Biochemist: The target is a Roadblock/LAMTOR2 domain-containing protein from an Actinomycetota bacterium: MHPTPDLENVLRDLDRHVSADGWNQPPRLFALVAEDGGVSVVEQPWESNGEDVLRDLARISWPSDVTGAALSVQRILEPDHDVRLTVGALRTQEVATALRYRAHDQDAEVAIAANLAPRLERAVWDTLQG

The starting nanobody, numbered sequentially, is: QVQLVESGGGLVQAGGTLKLSCAASGSISSLVLMAWYRQAPGKQRELVASINLLGNTDYADSVKGRFTISKDNAENTLYLRMNSLKPEDTAVYYCKAARIGFLDFDKYWGQGTQVTVSS

Predicted starting complex, target first:
Amino acid sequence: MHPTPDLENVLRDLDRHVSADGWNQPPRLFALVAEDGGVSVVEQPWESNGEDVLRDLARISWPSDVTGAALSVQRILEPDHDVRLTVGALRTQEVATALRYRAHDQDAEVAIAANLAPRLERAVWDTLQG
Amino acid sequence: QVQLVESGGGLVQAGGTLKLSCAASGSISSLVLMAWYRQAPGKQRELVASINLLGNTDYADSVKGRFTISKDNAENTLYLRMNSLKPEDTAVYYCKAARIGFLDFDKYWGQGTQVTVSS
Repeated sequence: MHPTPDLENVLRDLDRHVSADGWNQPPRLFALVAEDGGVSVVEQPWESNGEDVLRDLARISWPSDVTGAALSVQRILEPDHDVRLTVGALRTQEVATALRYRAHDQDAEVAIAANLAPRLERAVWDTLQG
Repeated sequence: QVQLVESGGGLVQAGGTLKLSCAASGSISSLVLMAWYRQAPGKQRELVASINLLGNTDYADSVKGRFTISKDNAENTLYLRMNSLKPEDTAVYYCKAARIGFLDFDKYWGQGTQVTVSS
């Protein structure tokens, strides 16, 4: 499933924003708020130490005026196989992930699609259901 | 739930060429990385070449310029074309695939195919 232009654009912008701070960052959490002409992003003070991101996500509940959520997280398979994932969900049930490879760390080299990280996408979407 | 089956290994003289294949089946649409690794006797398994979801490739310095990784998406097959083979390329070559898992990557390995380069 391809994301809408709004979600795709938000995730592309978030990936670029987070990536400006380099690699080896802790997880970061963002509220998505619908506004005229698009979606605005508000970074949340997140007290996750990274030990169990999915458990920490399960404790999140958003006010009704928040229309989506996004999570930035790094996954390390092996040296030179690191990725940054920017995982987003909207209350309309739309999900997507932006995937940046550390070995090809350029804004033009970011892949964005649904179902690249289905368990994380579901976890982020679940925060919007409470 | 991804099966990887390598083929194309064998005995070849130094300077020769060999093409390895890795047929992928199962839930392959979300693979974010595919790669060839090799392990020579008494050595650790090492990355040889990788190809990502966007088609970008990366190579170990020891094979750069001699080996080419490629993927045929219609046939779901990963290839490694090996030119100018040297005795030090002798190893079991493994196909690897990865996707984003729950908290980590889900990783899949083939059984390996032997490449032996005689001097």

Structural biologist: All the structures and outcomes here come from computation, not from experimental measurement.

Biochemist: The first step is Phe102→Tyr in the binder's CDR3, where the ring rests against the target's Leu54 and Arg119. What happens?

Structural biologist: It scores level with the starting design, which remains the running best. Tyrosine touches the same residues, and its hydroxyl apparently adds nothing useful.

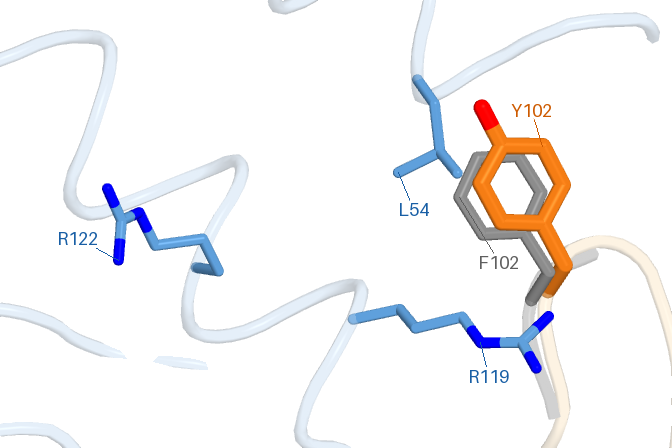
Phe102→Tyr beside target Leu54, Arg119 and Arg122, with the old side chain gray, the new one orange and target residues blue. Dashes in these pictures mark polar contacts in a single prediction; only those that persist from model to model count as bonds in the text.

Biochemist: What about Ser30→Arg + Val32→Ile + Phe102→Leu? In CDR1, Ser30 grazes target Asn115, while Val32 touches target Leu99 and makes a backbone hydrogen bond to Tyr101.

Structural biologist: The trio is predicted to stabilize the complex and becomes the running best. Arg30 hydrogen-bonds to the backbone of target Ala114 and lies against Leu116, while Ile32 and Leu102 keep their predecessors' contacts. Arginine's reach may help, but the replacements cannot be credited separately.

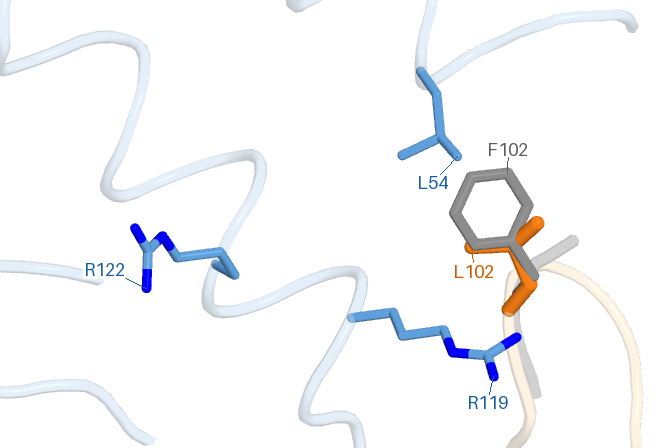
Phe102→Leu with target Leu54, Arg119 and Arg122.

Biochemist: Next is Leu33→Phe + Leu53→Glu + Asp58→Asn. Leu33 touches target Leu77 and His81. In CDR2, Leu53's backbone bonds to target Tyr101, and Asp58 hydrogen-bonds to target His104.

Structural biologist: This scores below the running best and is dropped. Phe33 adds contact with target Glu78, Glu53 bonds to and leans on Tyr101, and Asn58 keeps the His104 bond. One possible cost is placing a charge near the target's nonpolar Leu99 and Leu116.

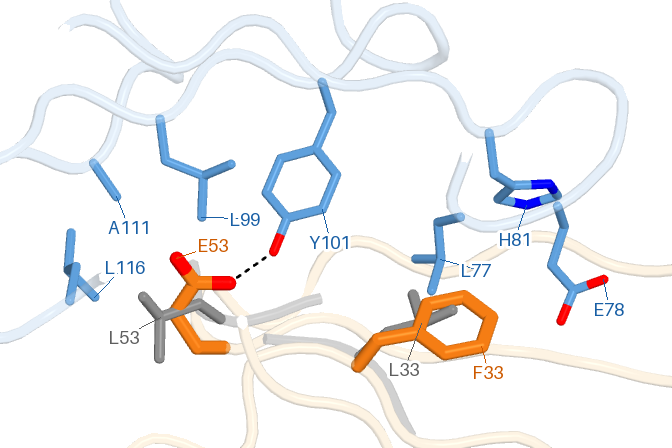
Leu53→Glu and Leu33→Phe with target Leu77, Glu78, His81, Leu99, Tyr101 and Leu116.

Biochemist: And Phe105→Val? That CDR3 ring covers the target's Arg75, Ile76, Leu77 and Val83.

Structural biologist: The prediction hardly moves, so Phe105 stays. Of those residues, valine reaches only Leu77, which binder Ile32 now touches too. The ring's broad coverage seems dispensable.

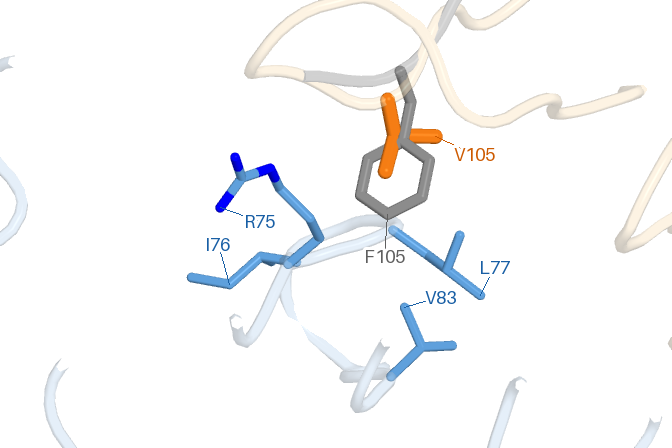
Phe105→Val with target Arg75, Ile76, Leu77 and Val83.

Biochemist: How does Leu33→Ser + Ser50→Tyr + Asn52→Trp fare? Leu33 meets target Leu77 and His81. In CDR2, Ser50 brushes that histidine and Asn52 sits against target Tyr101.

Structural biologist: It is predicted to destabilize the complex greatly and is discarded. Tyr50 hydrogen-bonds to target Glu78, and Trp52 touches Leu77, Tyr101 and His104, bonding to the histidine. Ser33, however, scarcely reaches Leu77. Losing that nonpolar contact, or crowding in two large rings, could outweigh the new bonds.

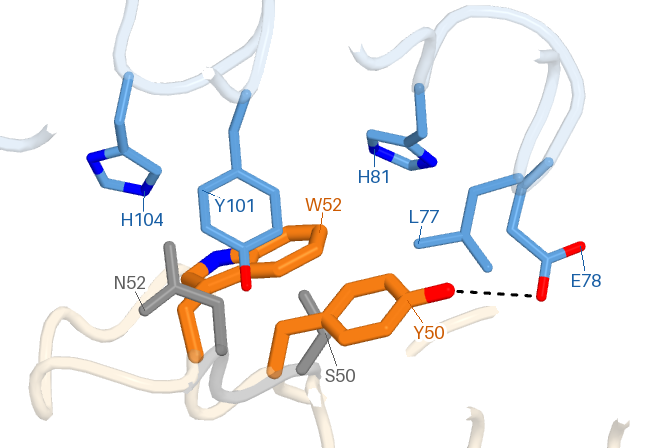
Asn52→Trp and Ser50→Tyr with target Leu77, Glu78, His81, Tyr101 and His104.

Biochemist: Then comes Lys107→Tyr in CDR3. The lysine lies along target Leu77 and hydrogen-bonds to its backbone.

Structural biologist: Tyrosine scores above the running best and is carried forward. It contacts both Leu77 and Glu78 of the target, bonding to the Glu78 backbone. A firm ring with a hydroxyl probably suits this loop better than a flexible lysine, offering a broad surface along with a hydrogen bond.

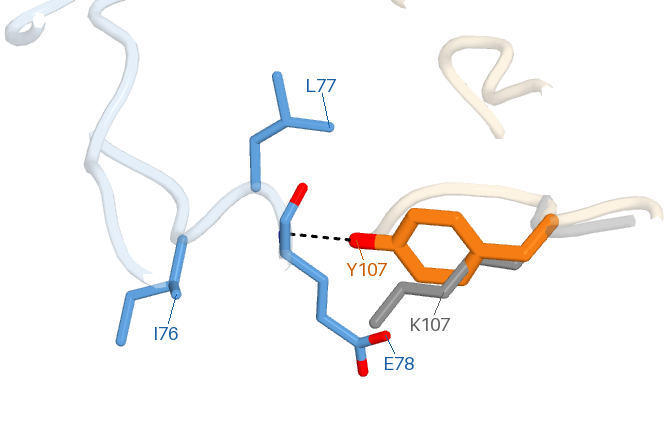
Lys107→Tyr with target Ile76, Leu77 and Glu78.

Biochemist: What does Asn52→His do, given that the asparagine rests on target Tyr101?

Structural biologist: The predicted stability is about the same, and Asn52 is retained. Histidine also rests on Tyr101, while the binder's Leu54 loses touch with target Glu109 and Val110. A modest polar ring appears to fit without adding anything.

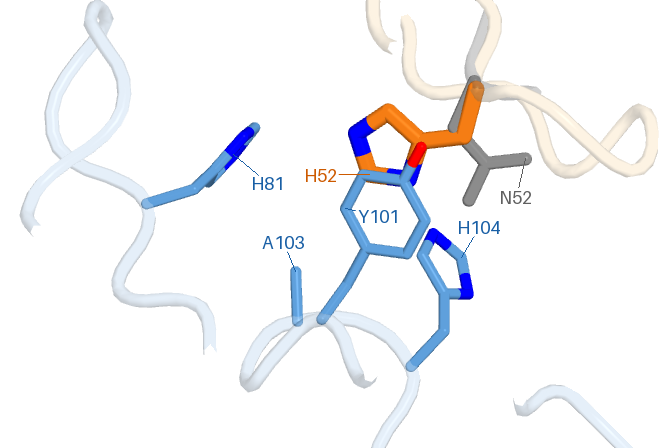
Asn52→His with target His81, Tyr101, Ala103 and His104.

Biochemist: Now Gly55→Asp + Ala98→Ser + Phe105→Met. Gly55 in CDR2 has no lasting target contact, Ala98 in CDR3 skims target Leu77, and Phe105 spans target Arg75 through Leu77, plus Val83.

Structural biologist: Together they are predicted to stabilize the complex, giving a new running best. Asp55 still has no steady partner, Ser98 skims Leu77 and Glu78, and Met105 touches only Leu77. Binder Arg30 gains target Asn115, while Tyr107 loses Leu77. These contacts neither explain the gain nor single out a replacement.

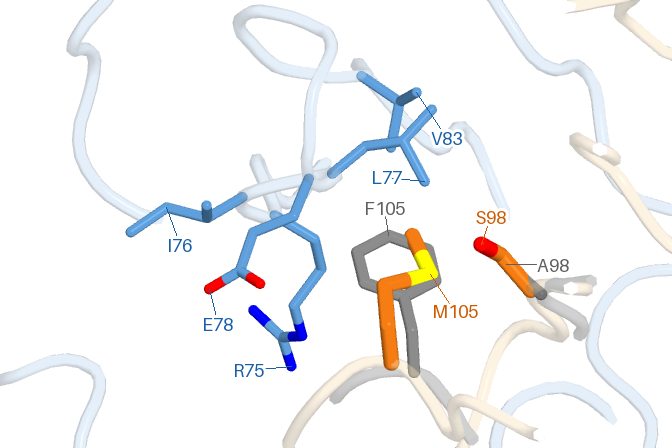
Phe105→Met and Ala98→Ser with target Arg75, Ile76, Leu77, Glu78 and Val83.

Biochemist: Consider Leu53→Glu + Thr57→Ser + Asp104→Thr. Leu53 has its backbone bond to target Tyr101 and here also touches Leu116. Thr57 in CDR2 and Asp104 in CDR3 only graze target His104 and Arg75, respectively.

Structural biologist: The set scores below the running best and is not kept. Ser57 and Thr104 remain marginal, while Glu53 engages Tyr101 but gives up Leu116. Both designs carrying Glu53 fall back, suggesting that a nonpolar side chain belongs here, though glutamate never appears alone.

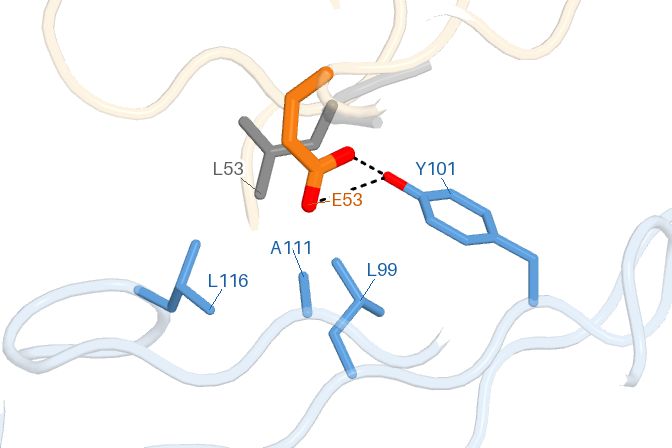
Leu53→Glu with target Leu99, Tyr101, Ala111 and Leu116.

Biochemist: What about Leu103→Glu in CDR3? Its side chain meets the target's Leu54, and its backbone bonds to target Arg75.

Structural biologist: No real change is predicted, so leucine stays. Glutamate loses the Leu54 contact and sits near the similarly charged target Asp52, yet the backbone bond survives. That bond may matter more than the side chain.

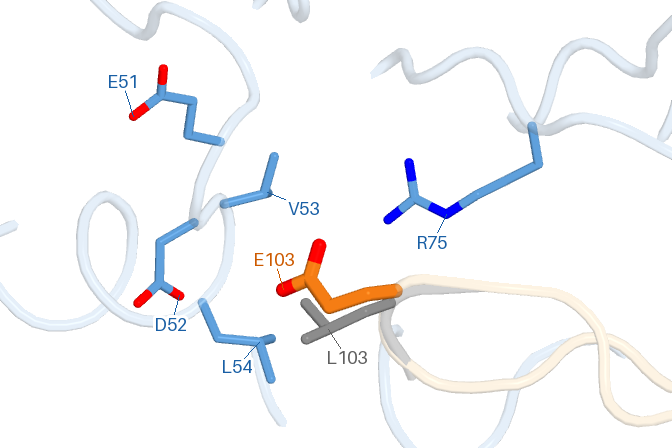
Leu103→Glu with target Glu51, Asp52, Val53, Leu54 and Arg75.

Biochemist: Suppose it comes as Lys96→His + Leu103→Glu + Asp104→Tyr. At the base of CDR3, Lys96 forms a salt bridge with target Glu78. Leu103 has the contacts just described, and Asp104 brushes target Arg75.

Structural biologist: This scores on a par with the running best, which stands. His96 loses the salt bridge, and Tyr104 remains peripheral. Glu103, still near target Asp52, adds a salt bridge to Arg75 and a bond to the Val53 backbone. Gains and losses may cancel, or neither bridge may count for much.

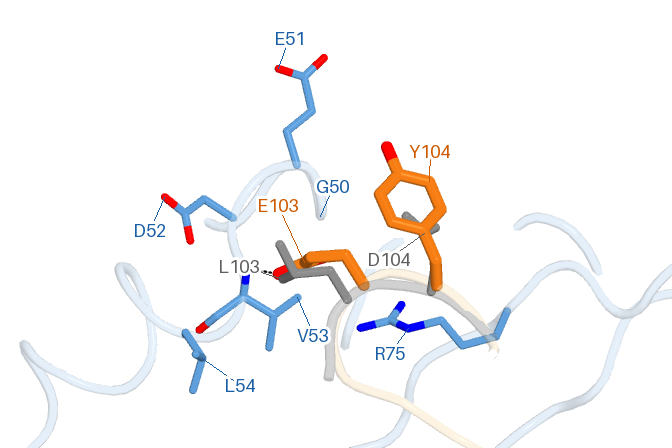
Leu103→Glu and Asp104→Tyr with target Glu51, Asp52, Val53, Leu54 and Arg75.

Biochemist: Next, Arg30→Phe + Leu102→Phe + Tyr107→Lys. Arg30 bonds to target Ala114 and touches Asn115 and Leu116. Leu102 meets target Leu54 and Arg119, and Tyr107 lies on and bonds to target Glu78.

Structural biologist: The combination is predicted to destabilize the complex and is set aside. Phe30 keeps only Asn115, Phe102 matches leucine's contacts, and Lys107 merely grazes target Leu77. Losing Tyr107 is a likely contributor, since that tyrosine helps when introduced alone.

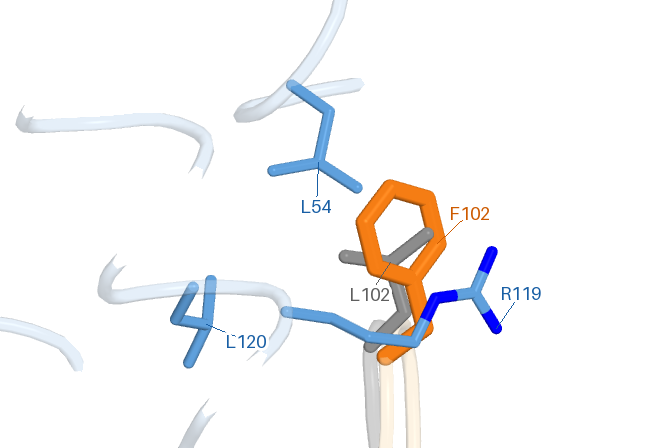
Leu102→Phe with target Leu54, Arg119 and Leu120.

Biochemist: And Arg30→Lys + Ile32→Phe + Ser98→Leu? Arg30 lies along target Ala114 to Leu116. Ile32 touches target Leu77 and Leu99, with a backbone bond to Tyr101, and Ser98 skims target Leu77 and Glu78.

Structural biologist: That scores far below the running best and is abandoned. Lys30 preserves the Ala114 bond, and Leu98 has no steady target contact. Phe32 spreads onto target His81, Val83 and Tyr101 but loses the backbone bond, and binder Leu33 slips off Leu77. The ring may be too bulky, although Leu98 could also disturb CDR3.

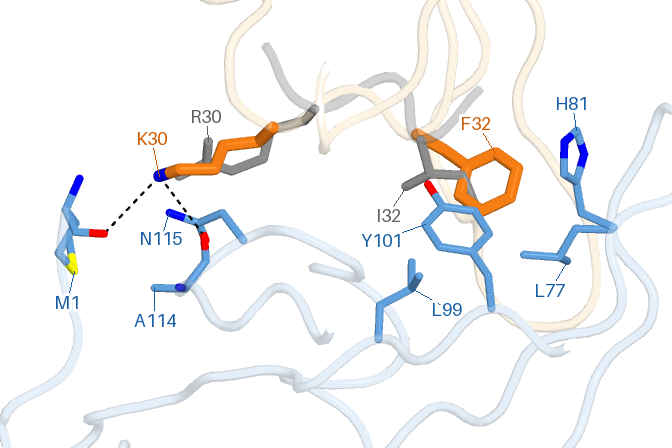
Ile32→Phe and Arg30→Lys with target Leu77, His81, Leu99, Tyr101, Ala114 and Asn115.

Biochemist: What happens with Leu33→Pro alone, where leucine sits against target Leu77?

Structural biologist: Proline is predicted to destabilize the complex severely, so Leu33 remains. It still touches Leu77, so the contacts do not explain the loss. Proline restricts the backbone and lacks an amide hydrogen, which might distort the end of CDR1 beside Ile32.

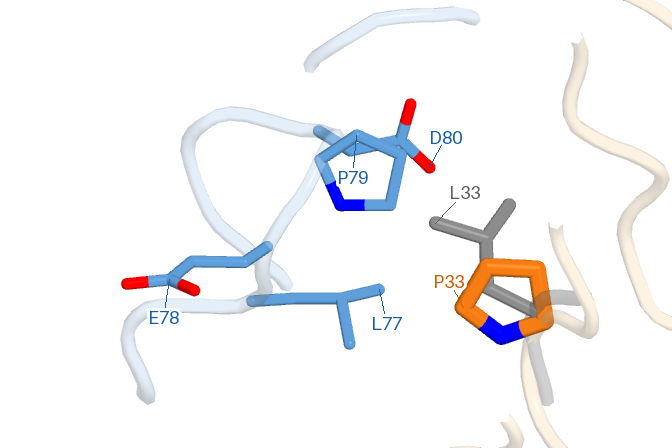
Leu33→Pro with target Leu77, Glu78, Pro79 and Asp80.

Biochemist: How about Leu102→Asp, at the contact with target Leu54 and Arg119?

Structural biologist: The two designs score about alike, and leucine is kept. Aspartate leaves Leu54, stays against Arg119 and gains a backbone bond to target Arg75. The nearby positive charge may offset the lost nonpolar contact at this apparently permissive position.

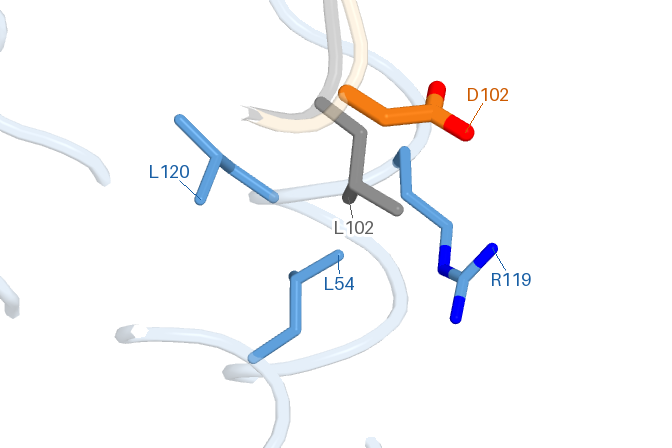
Leu102→Asp with target Leu54, Arg119 and Leu120.

Biochemist: Take Arg30→Phe + Asn56→Gly + Ser98→Ala. Arg30 contacts target Ala114 to Leu116. Asn56 in CDR2 touches target His104 and hydrogen-bonds to Glu109, and Ser98 lightly meets target Leu77 and Glu78.

Structural biologist: The predicted effect is neutral, leaving the running best in place. Phe30 lies across target Ala113, Asn115 and Leu116, Gly56 hardly reaches His104, and Ala98 grazes Leu77. The side-chain hydrogen bonds at 30 and 56 both look expendable, perhaps because the ring's packing compensates.

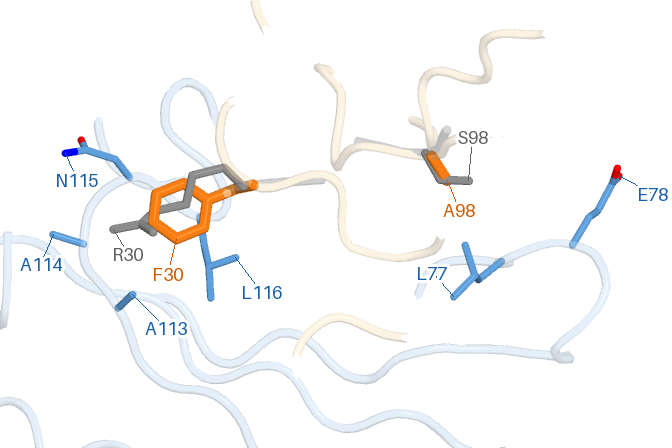
Arg30→Phe and Ser98→Ala with target Leu77, Glu78, Ala113, Ala114, Asn115 and Leu116.

Biochemist: Which design is best overall?

Structural biologist: The one from step eight, carrying Ser30→Arg + Val32→Ile + Gly55→Asp + Ala98→Ser + Phe102→Leu + Phe105→Met + Lys107→Tyr. It scores far above the start, with a confidently predicted interface: QVQLVESGGGLVQAGGTLKLSCAASGSISRLILMAWYRQAPGKQRELVASINLLDNTDYADSVKGRFTISKDNAENTLYLRMNSLKPEDTAVYYCKASRIGLLDMDYYWGQGTQVTVSS

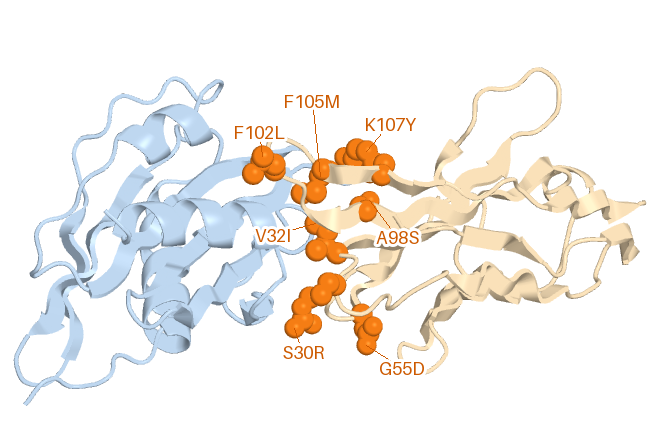
The final complex, with the target pale blue, the binder pale orange and side chains that differ from the start as orange spheres.

Biochemist: So what does this target want from a binder?

Structural biologist: The predictions favor covering its Leu77–Pro79 loop and the nonpolar surface around Leu99 and Leu116. Binder Tyr107 on target Glu78 is the only replacement that helps in isolation. Medium aliphatic side chains look suitable at binder 32 and 33, against target Leu99 and Leu77, and at 53, against Leu116. Binder Ile100 also covers target Leu85, Leu116 and Ala117, and framework Tyr37 and Leu47 meet target Pro79, though none of those three is varied.

The favored design has backbone bonds from binder 32 and 53 to target Tyr101, and from 103 to Arg75. Binder 30 accepts arginine or, in one combination, phenylalanine, while 102, 103 and 105 tolerate varied side chains.

The clearest thing to avoid is proline at binder 33. Glutamate at 53, phenylalanine at 32 or 33, serine at 33, leucine at 98 and paired large rings at 50 and 52 are also suspect, though each appears only alongside other replacements. Extra contacts alone do not reliably improve predicted binding.